Mutating a nanobody against a TusA family sulfurtransferase

The target, a TusA family protein from Vineibacter terrae: MSPEASIDITGDVCPMTFVRVKLALEKLPSGAVLRVRLNAGEPLRNVPRSARAEGHEILELVPEAEGSSIHRLMLRRS

The starting nanobody: QVQLQESGGGLVQAGGSLRLSCAASEHISSIDTMGWFRQAPGKEREFVAAISINDDATYYADSVKGRFTISRDNAKRTQYLQMSSLKPEDTAVYYCAAFNLFTSYDGGPFKVYWGQGTQVTVSS

The two are predicted to dock like this:
Amino acid sequence: MSPEASIDITGDVCPMTFVRVKLALEKLPSGAVLRVRLNAGEPLRNVPRSARAEGHEILELVPEAEGSSIHRLMLRRS
Amino acid sequence: QVQLQESGGGLVQAGGSLRLSCAASEHISSIDTMGWFRQAPGKEREFVAAISINDDATYYADSVKGRFTISRDNAKRTQYLQMSSLKPEDTAVYYCAAFNLFTSYDGGPFKVYWGQGTQVTVSS
């Protein structure tokens, strides 16, 4: 799938991690796909959970590479 | 050095209004968004409102939609948060922020500029 936008939040800490994702999604039309690069730990727990709570669809959540702590999250805006 | 300075906080009765202001000491070329966050005692800092510098598009947390309005004056490098119909649960320290929504494709540095905070207390 081809995302309409990409964002890298590996340099962010709470609360900016989900806030940047939220605002990026709100700039996109309904049905658009956002690719998110995020760290393991709190971002990996919080960002997908918060995106689901706001009604967005998780299309993919996988490590960037085998053994990587950095993950790729693909979201579809509701 | 870039500094963000908040003003306008204070004590207000429930149902009342306040206007917060945030001025930047100089132009910040690396940002595309200004906004407000708040932190109540014992809670994490949470998003309140944001405005895009490029097109003035506005964004609000669900808990404040319809009650708060964010705006800005580019010539004064100032943003405003008009708070109306205030509730005791709006009590918090309010922080001005300037940031970007997207990083560069090469993973350039994330930048968030924070103000020092202004207290808003809403009495019942």
């Amino acid at each position: 799938m081809s995302p309409e936008a990409s964002i890298d939040i590996t340099g962010d800490v709470c609360p900016m991690t989900f806030v940047r994702v939220k605002l990026a999604l709100e700039k996109l039309p309904s049905g658009a796909v956002l690719r998110v690069r995020l760290n393991a730990g709190e971002p990996l727990r919080n960002v997908p959970r918060s995106a689901r709570a706001e009604g967005h669809e998780i299309l993919e959540l996988v490590p960037e590479a085998e053994g990587s702590s950095i993950h790729r999250l693909m979201l579809r805006r509701s | 050095q870039v500094q963000l300075q908040e003003s306008g906080g204070g004590l207000v009765q429930a149902g009342g209004s306040l206007r917060l202001s945030c001025a930047a000491s100089e132009h910040i070329s690396s940002i595309d968004t200004m906004g407000w966050f708040r932190q109540a005692p014992g809670k994490e800092r949470e998003f309140v409102a944001a405005i895009s510098i490029n097109d003035d598009a506005t964004y609000y947390a669900d808990s404040v939609k319809g009650r708060f309005t964010i705006s800005r004056d580019n010539a004064k490098r100032t943003q405003y948060l008009q708070m109306s119909s205030l509730k005791p649960e709006d009590t918090a320290v309010y922080y001005c922020a300037a940031f970007n929504l997207f990083t560069s494709y090469d993973g350039g540095p994330f930048k968030v500029y924070w103000g020092q905070g202004t207290q808003v207390t809403v009495s019942s």

The site centered on a target helix bearing M16, V19, R20, L23 and K27. The binder met it with framework residues F37, F47 and W114 and with its CDR2 and CDR3 loops. Numbering is sequential along each chain and follows no antibody scheme. All structures and outcomes here were predicted, not measured.

The first step changed the binder's Y to N at position 59, L to F at 101, F to K at 102 and F to W at 110. The old residues had packed on target L23 and E26, L23 and K27, A24, and D12 and R20, respectively. Versus the running best, the variant was predicted to bind worse. It had no reliable pose, so no single mutation could be blamed.

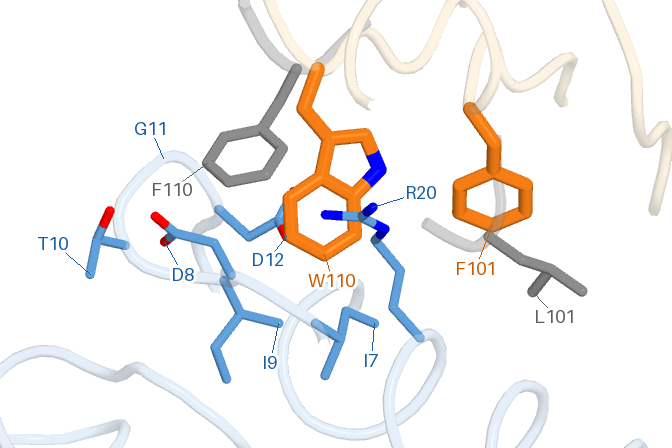
Binder F110W and L101F on the earlier pose near target D12 and R20, with old side chains gray, new ones orange and target residues blue. Here and below, any dashes link polar atoms that lie close in one sampled model; the discussion ignores those that don't recur across predictions.

The next step changed S to R at 52, D to K at 55, Y to F at 59 and V to K at 112. S52 had hydrogen-bonded to target K27, D55 had grazed it, Y59 had covered L23 and E26, and V112 had touched M16. With these mutations, predicted affinity fell. The pose was uncertain, but positive charges beside K27 may have been repelled.

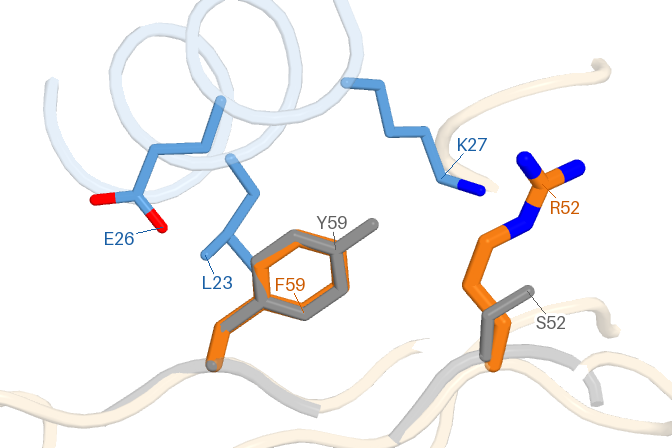
Y59F and S52R on the earlier pose, near target L23, E26 and K27.

Then came A to N at 50, F to G at 99 and L to F at 101. All three old residues had touched target L23, A50 only lightly, and F99 also M16. The mutations severely compromised predicted affinity. No dependable pose emerged, though losing the F99 ring plausibly left a hydrophobic gap.

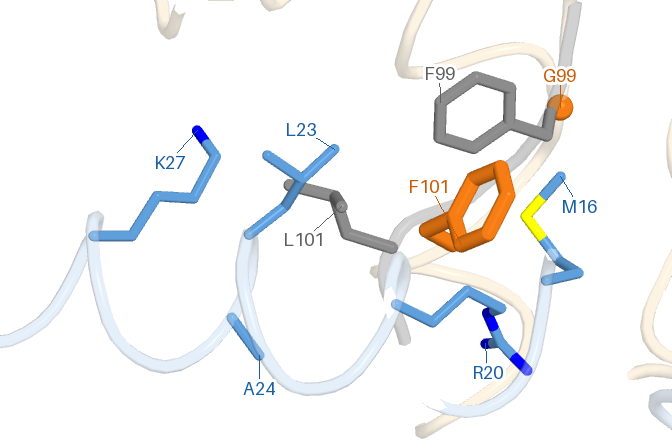
L101F and F99G on the earlier pose, near target M16, R20 and L23.

The following step changed N to S at 54 and T to N at 103. N54 had lacked steady contact, while T103 had hydrogen-bonded to the backbone of target D8. Predicted affinity increased, and this became the running best. S54 brushed target K27, and N103 brushed S6, I7 and R20. Such light contacts did not explain the gain.

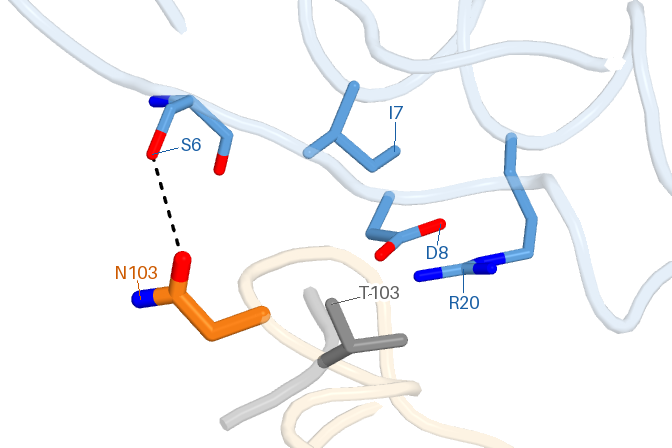
T103N near target S6, I7, D8 and R20.

Next were S to L at 52, D to E at 55 and F to Y at 110. S52 had hydrogen-bonded to target K27, D55 now formed a salt bridge with it, and F110 no longer had a steady partner. Versus the running best, the variant was predicted to bind worse. L52 packed on K27, E55 kept the bridge, and Y110 bonded to the target's D8 backbone while packing on D8, I9, D12 and R20. Added contacts evidently did not guarantee improvement.

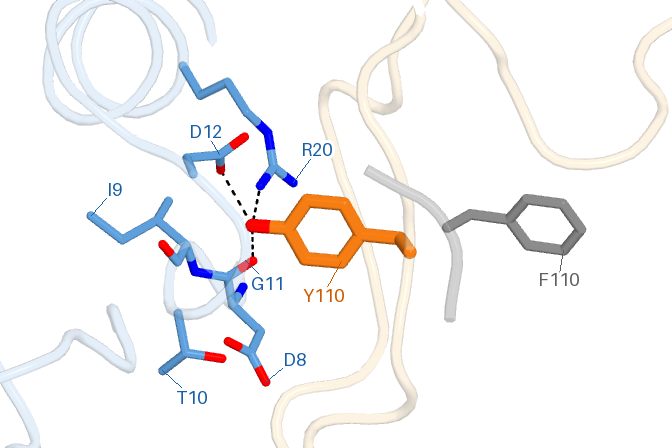
F110Y near target D8, D12 and R20, with the old binder overlaid on the new pose.

Another step changed S to I at 52, F to M at 99, L to R at 101 and N to W at 103. These positions had met target K27, M16 and L23, R20 through A24, and the S6 strand, respectively. With these mutations, predicted affinity fell sharply. No pose was trustworthy, but R101 would have put a positive charge beside target R20.

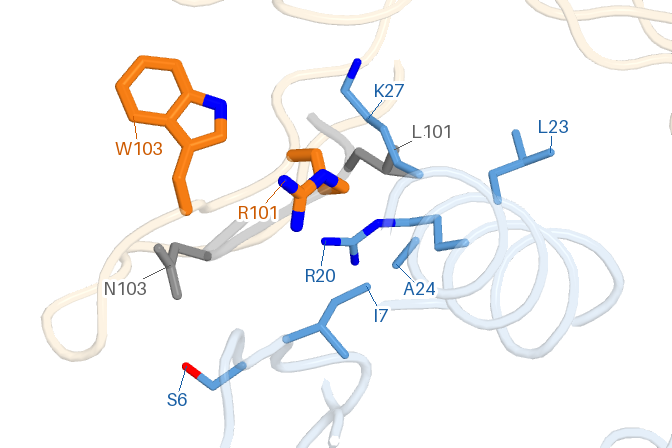
L101R and N103W on the earlier pose, near target I7, R20 and L23.

Then came Y to L at 59, F to I at 99, L to M at 101 and N to F at 103. The first three had packed around target L23, and N103 had grazed S6, I7 and R20. The mutations severely compromised predicted affinity and left the pose unresolved. Since every replacement was hydrophobic, shape probably mattered as well as greasiness.

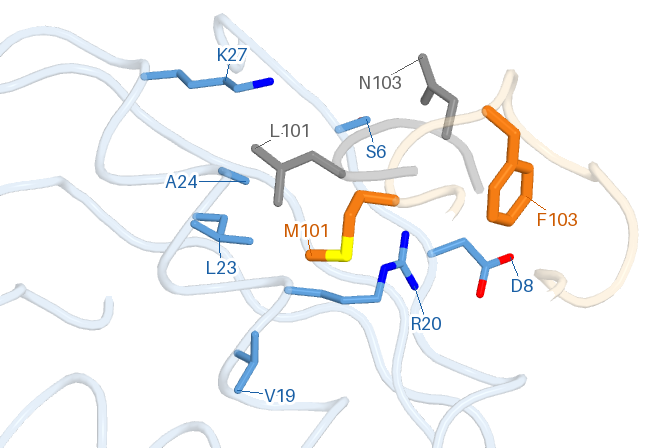
L101M and N103F near target D8, R20 and L23.

The next step changed F to V at 99 and V to L at 112. Both had rested on target M16, and F99 also on L23. Predicted affinity decreased greatly, with no reliable pose. Valine was perhaps too short to span the two target side chains.

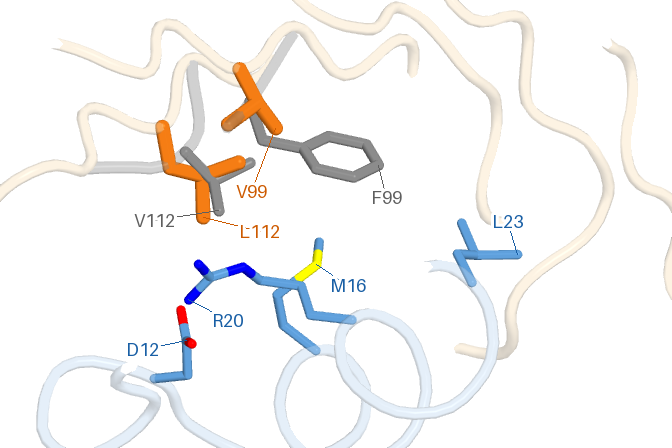
F99V and V112L on the earlier pose, near target M16 and L23.

A to M at 50 and N to D at 103 followed. A50 had lightly touched target L23, and N103 had brushed S6, I7 and R20. Versus the running best, the variant was predicted to bind worse. Its pose was uncertain; methionine may have crowded L23, or aspartate may have been repelled by target D8.

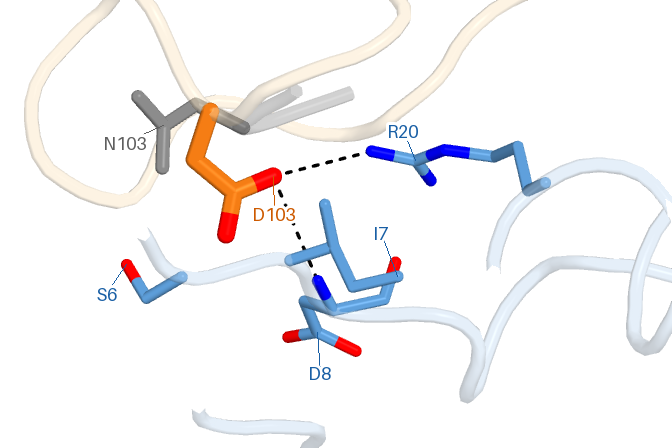
N103D near target S6, D8 and R20.

The following step changed I to L at 53, which had no steady contact, and N back to T at 103, beside target S6, I7 and R20. With these mutations, predicted affinity roughly held, and the running best stayed. L53 found no partner. T103 regained its bond to the target's D8 backbone, while binder L101 lost its backbone bond to R20, perhaps an even trade.

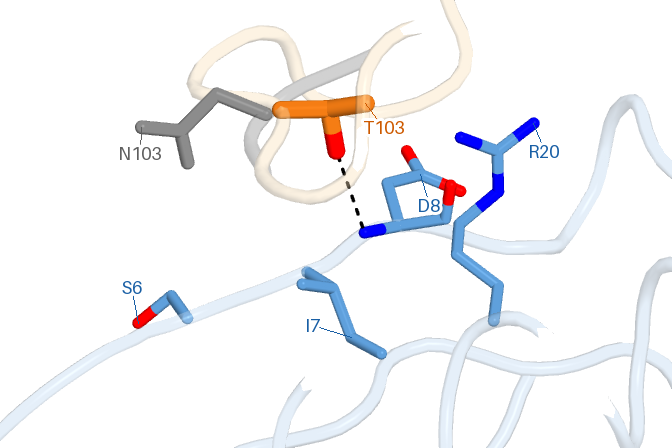
N103T near target I7, D8 and R20.

Next were L to R at 101, F to W at 102 and Y to D at 105. L101 had packed on target R20, L23 and A24, F102 on A24, and Y105 on nothing steadily. The mutations severely compromised predicted affinity. No credible pose resulted, but charge at 101 or extra bulk at 102 may have disrupted the packing.

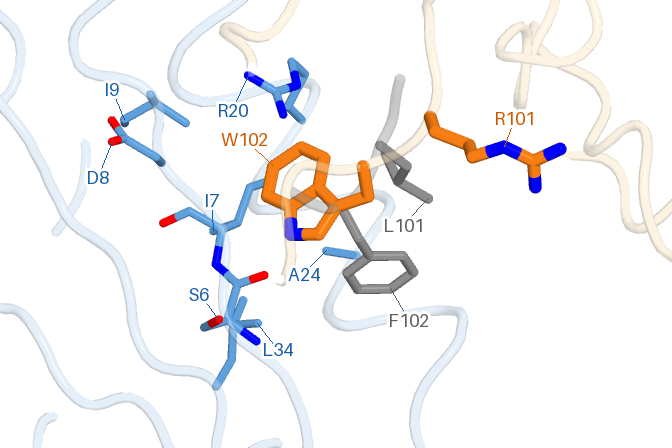
F102W and L101R on the earlier pose, near target R20, A24 and L34.

Another step changed S to D at 104, F to Y at 110, K to N at 111 and V to L at 112. Only V112 had held a steady contact, with target M16. Predicted affinity increased, making this the running best. Y110 hydrogen-bonded to target D12 and packed on D12 and R20, D104 grazed D8, and L112 stayed on M16. Binder N103 gained a bond to R20 as N100 lost one, and Y105 reached target S6 and R35. The tyrosine hydroxyl may have helped, though Y110 had also appeared in a losing variant. That L112 was tolerated here cast suspicion on V99 in their earlier pairing.

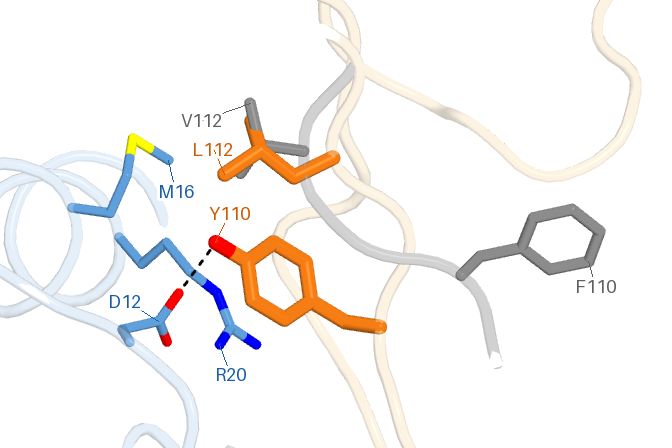
F110Y and V112L near target D12, M16 and R20, with the old binder overlaid.

Then came T to V at 33, Y to G at 105, D to S at 106 and G to R at 108. Y105 had packed on target S6, R35, V36, R37 and R72, D106 had grazed D8 and R37, and the others had lacked steady partners. Versus the running best, the variant was predicted to bind better, and it was carried forward. V33 brushed target L23 and G105 brushed D8. Binder F99 and N100 engaged R20 and S54 bonded to K27, while F102 left I7 and L112 left M16. Shedding the tyrosine perhaps let CDR3 settle against the helix.

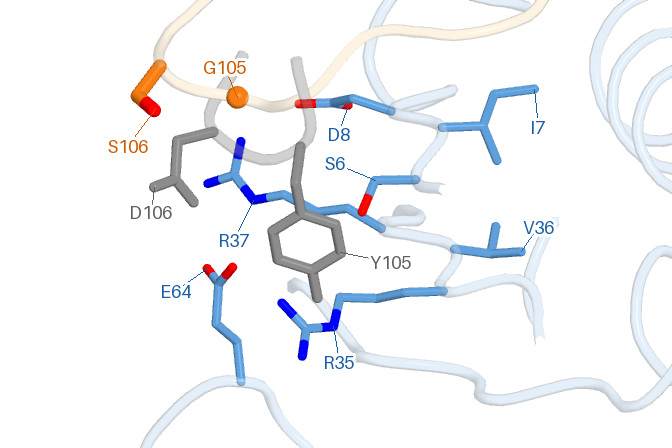
Y105G and D106S near target S6, D8, R35 and R37.

The next step changed N to E at 100, whose backbone had bonded to target R20, and D to N at 104, which had grazed S6 and D8. With these mutations, predicted affinity fell. E100 kept its bond and N104 still brushed S6, but binder N103 lost its backbone pairing with target I7 and D8, a plausible cause.

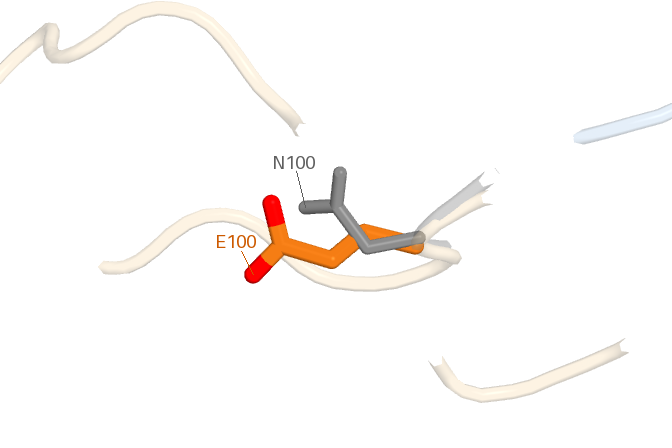
N100E, with no target residue close enough to draw.

S to L at 52, I to L at 53 and G to S at 105 followed. S52 had hydrogen-bonded to target K27, I53 had lacked a partner, and G105 had grazed D8. The mutations boosted predicted affinity and joined the running best. None made steady contact, and binder S54 lost its bond to K27, so contacts did not explain the gain. L52 had earlier been part of a loss, suggesting that context mattered.

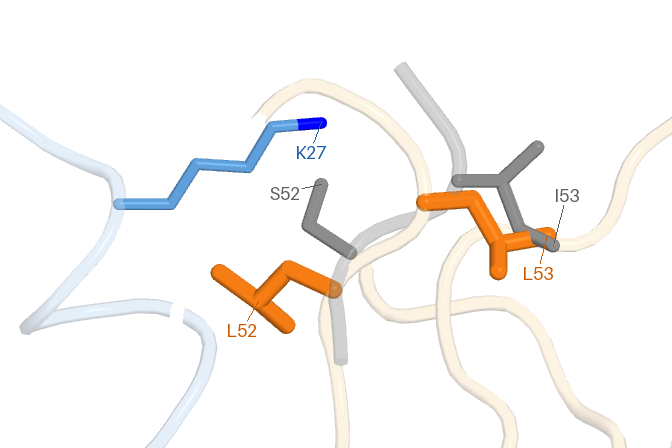
S52L and I53L near target K27.

Another step changed L to A at 101, F to L at 102, D to I at 104 and Y to L at 110. L101 had packed on target R20, L23 and K27, and F102 on A5, A24, L28 and L34. D104 had grazed S6, and Y110 had held D12 and R20. Predicted affinity decreased greatly. A101 kept only its backbone bond to R20, L102 shifted onto the helix, I104 grazed R20, L110 lost contact, and binder N103 released D8. The smaller side chains probably could not fill the same spaces.

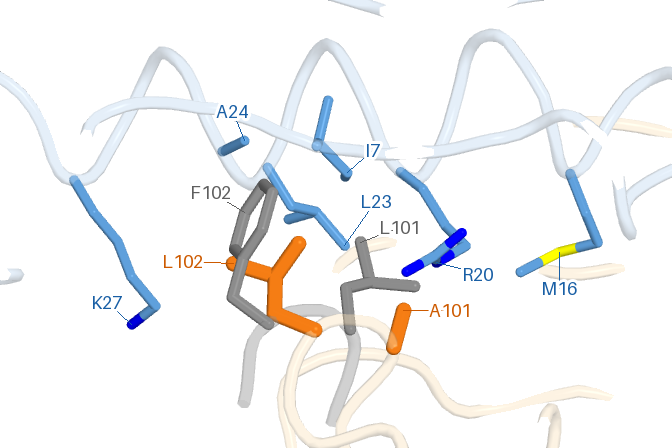
F102L and L101A near target R20, L23, A24 and K27, with the old binder overlaid.

The best design overall was therefore the one that added L52, L53 and S105. It had a confidently modelled interface and was predicted to bind far better than the start.

Its sequence: QVQLQESGGGLVQAGGSLRLSCAASEHISSIDVMGWFRQAPGKEREFVAAILLSDDATYYADSVKGRFTISRDNAKRTQYLQMSSLKPEDTAVYYCAAFNLFNDSSGRPYNLYWGQGTQVTVSS

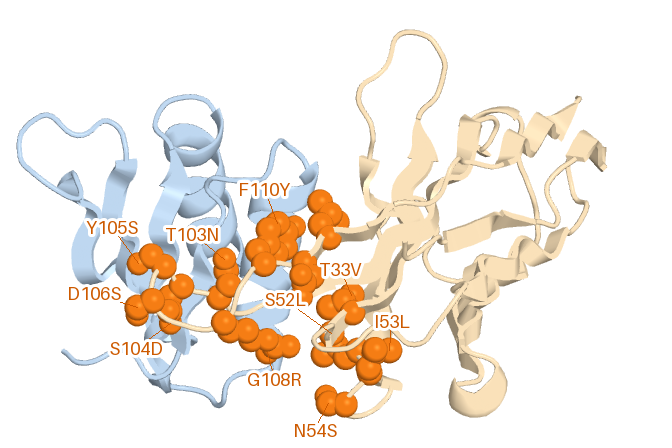
The final complex, with the target pale blue, the binder pale orange and side chains differing from the start as orange spheres.

The predictions favored hydrophobic cover for the target helix: binder F37, F47 and W114 around P15, M16 and V19, and V33 and Y59 on L23. In CDR3 they favored an aromatic F99 across M16, R20 and L23, a leucine at 101, and F102 between the helix and the strand residues A5 and L34. At the polar edge, they favored backbone bonds from 100 and 101 to target R20, a small neutral polar residue at 103 pairing with the S6 to D8 strand, and tyrosine at 110 against D12.

They disfavored every variant that replaced Y59, F99, L101 or F102, and those that put bulky aromatics or aspartate at 103 or positive charges near target R20 and K27. Because mutations always came in groups, these preferences remained inferences.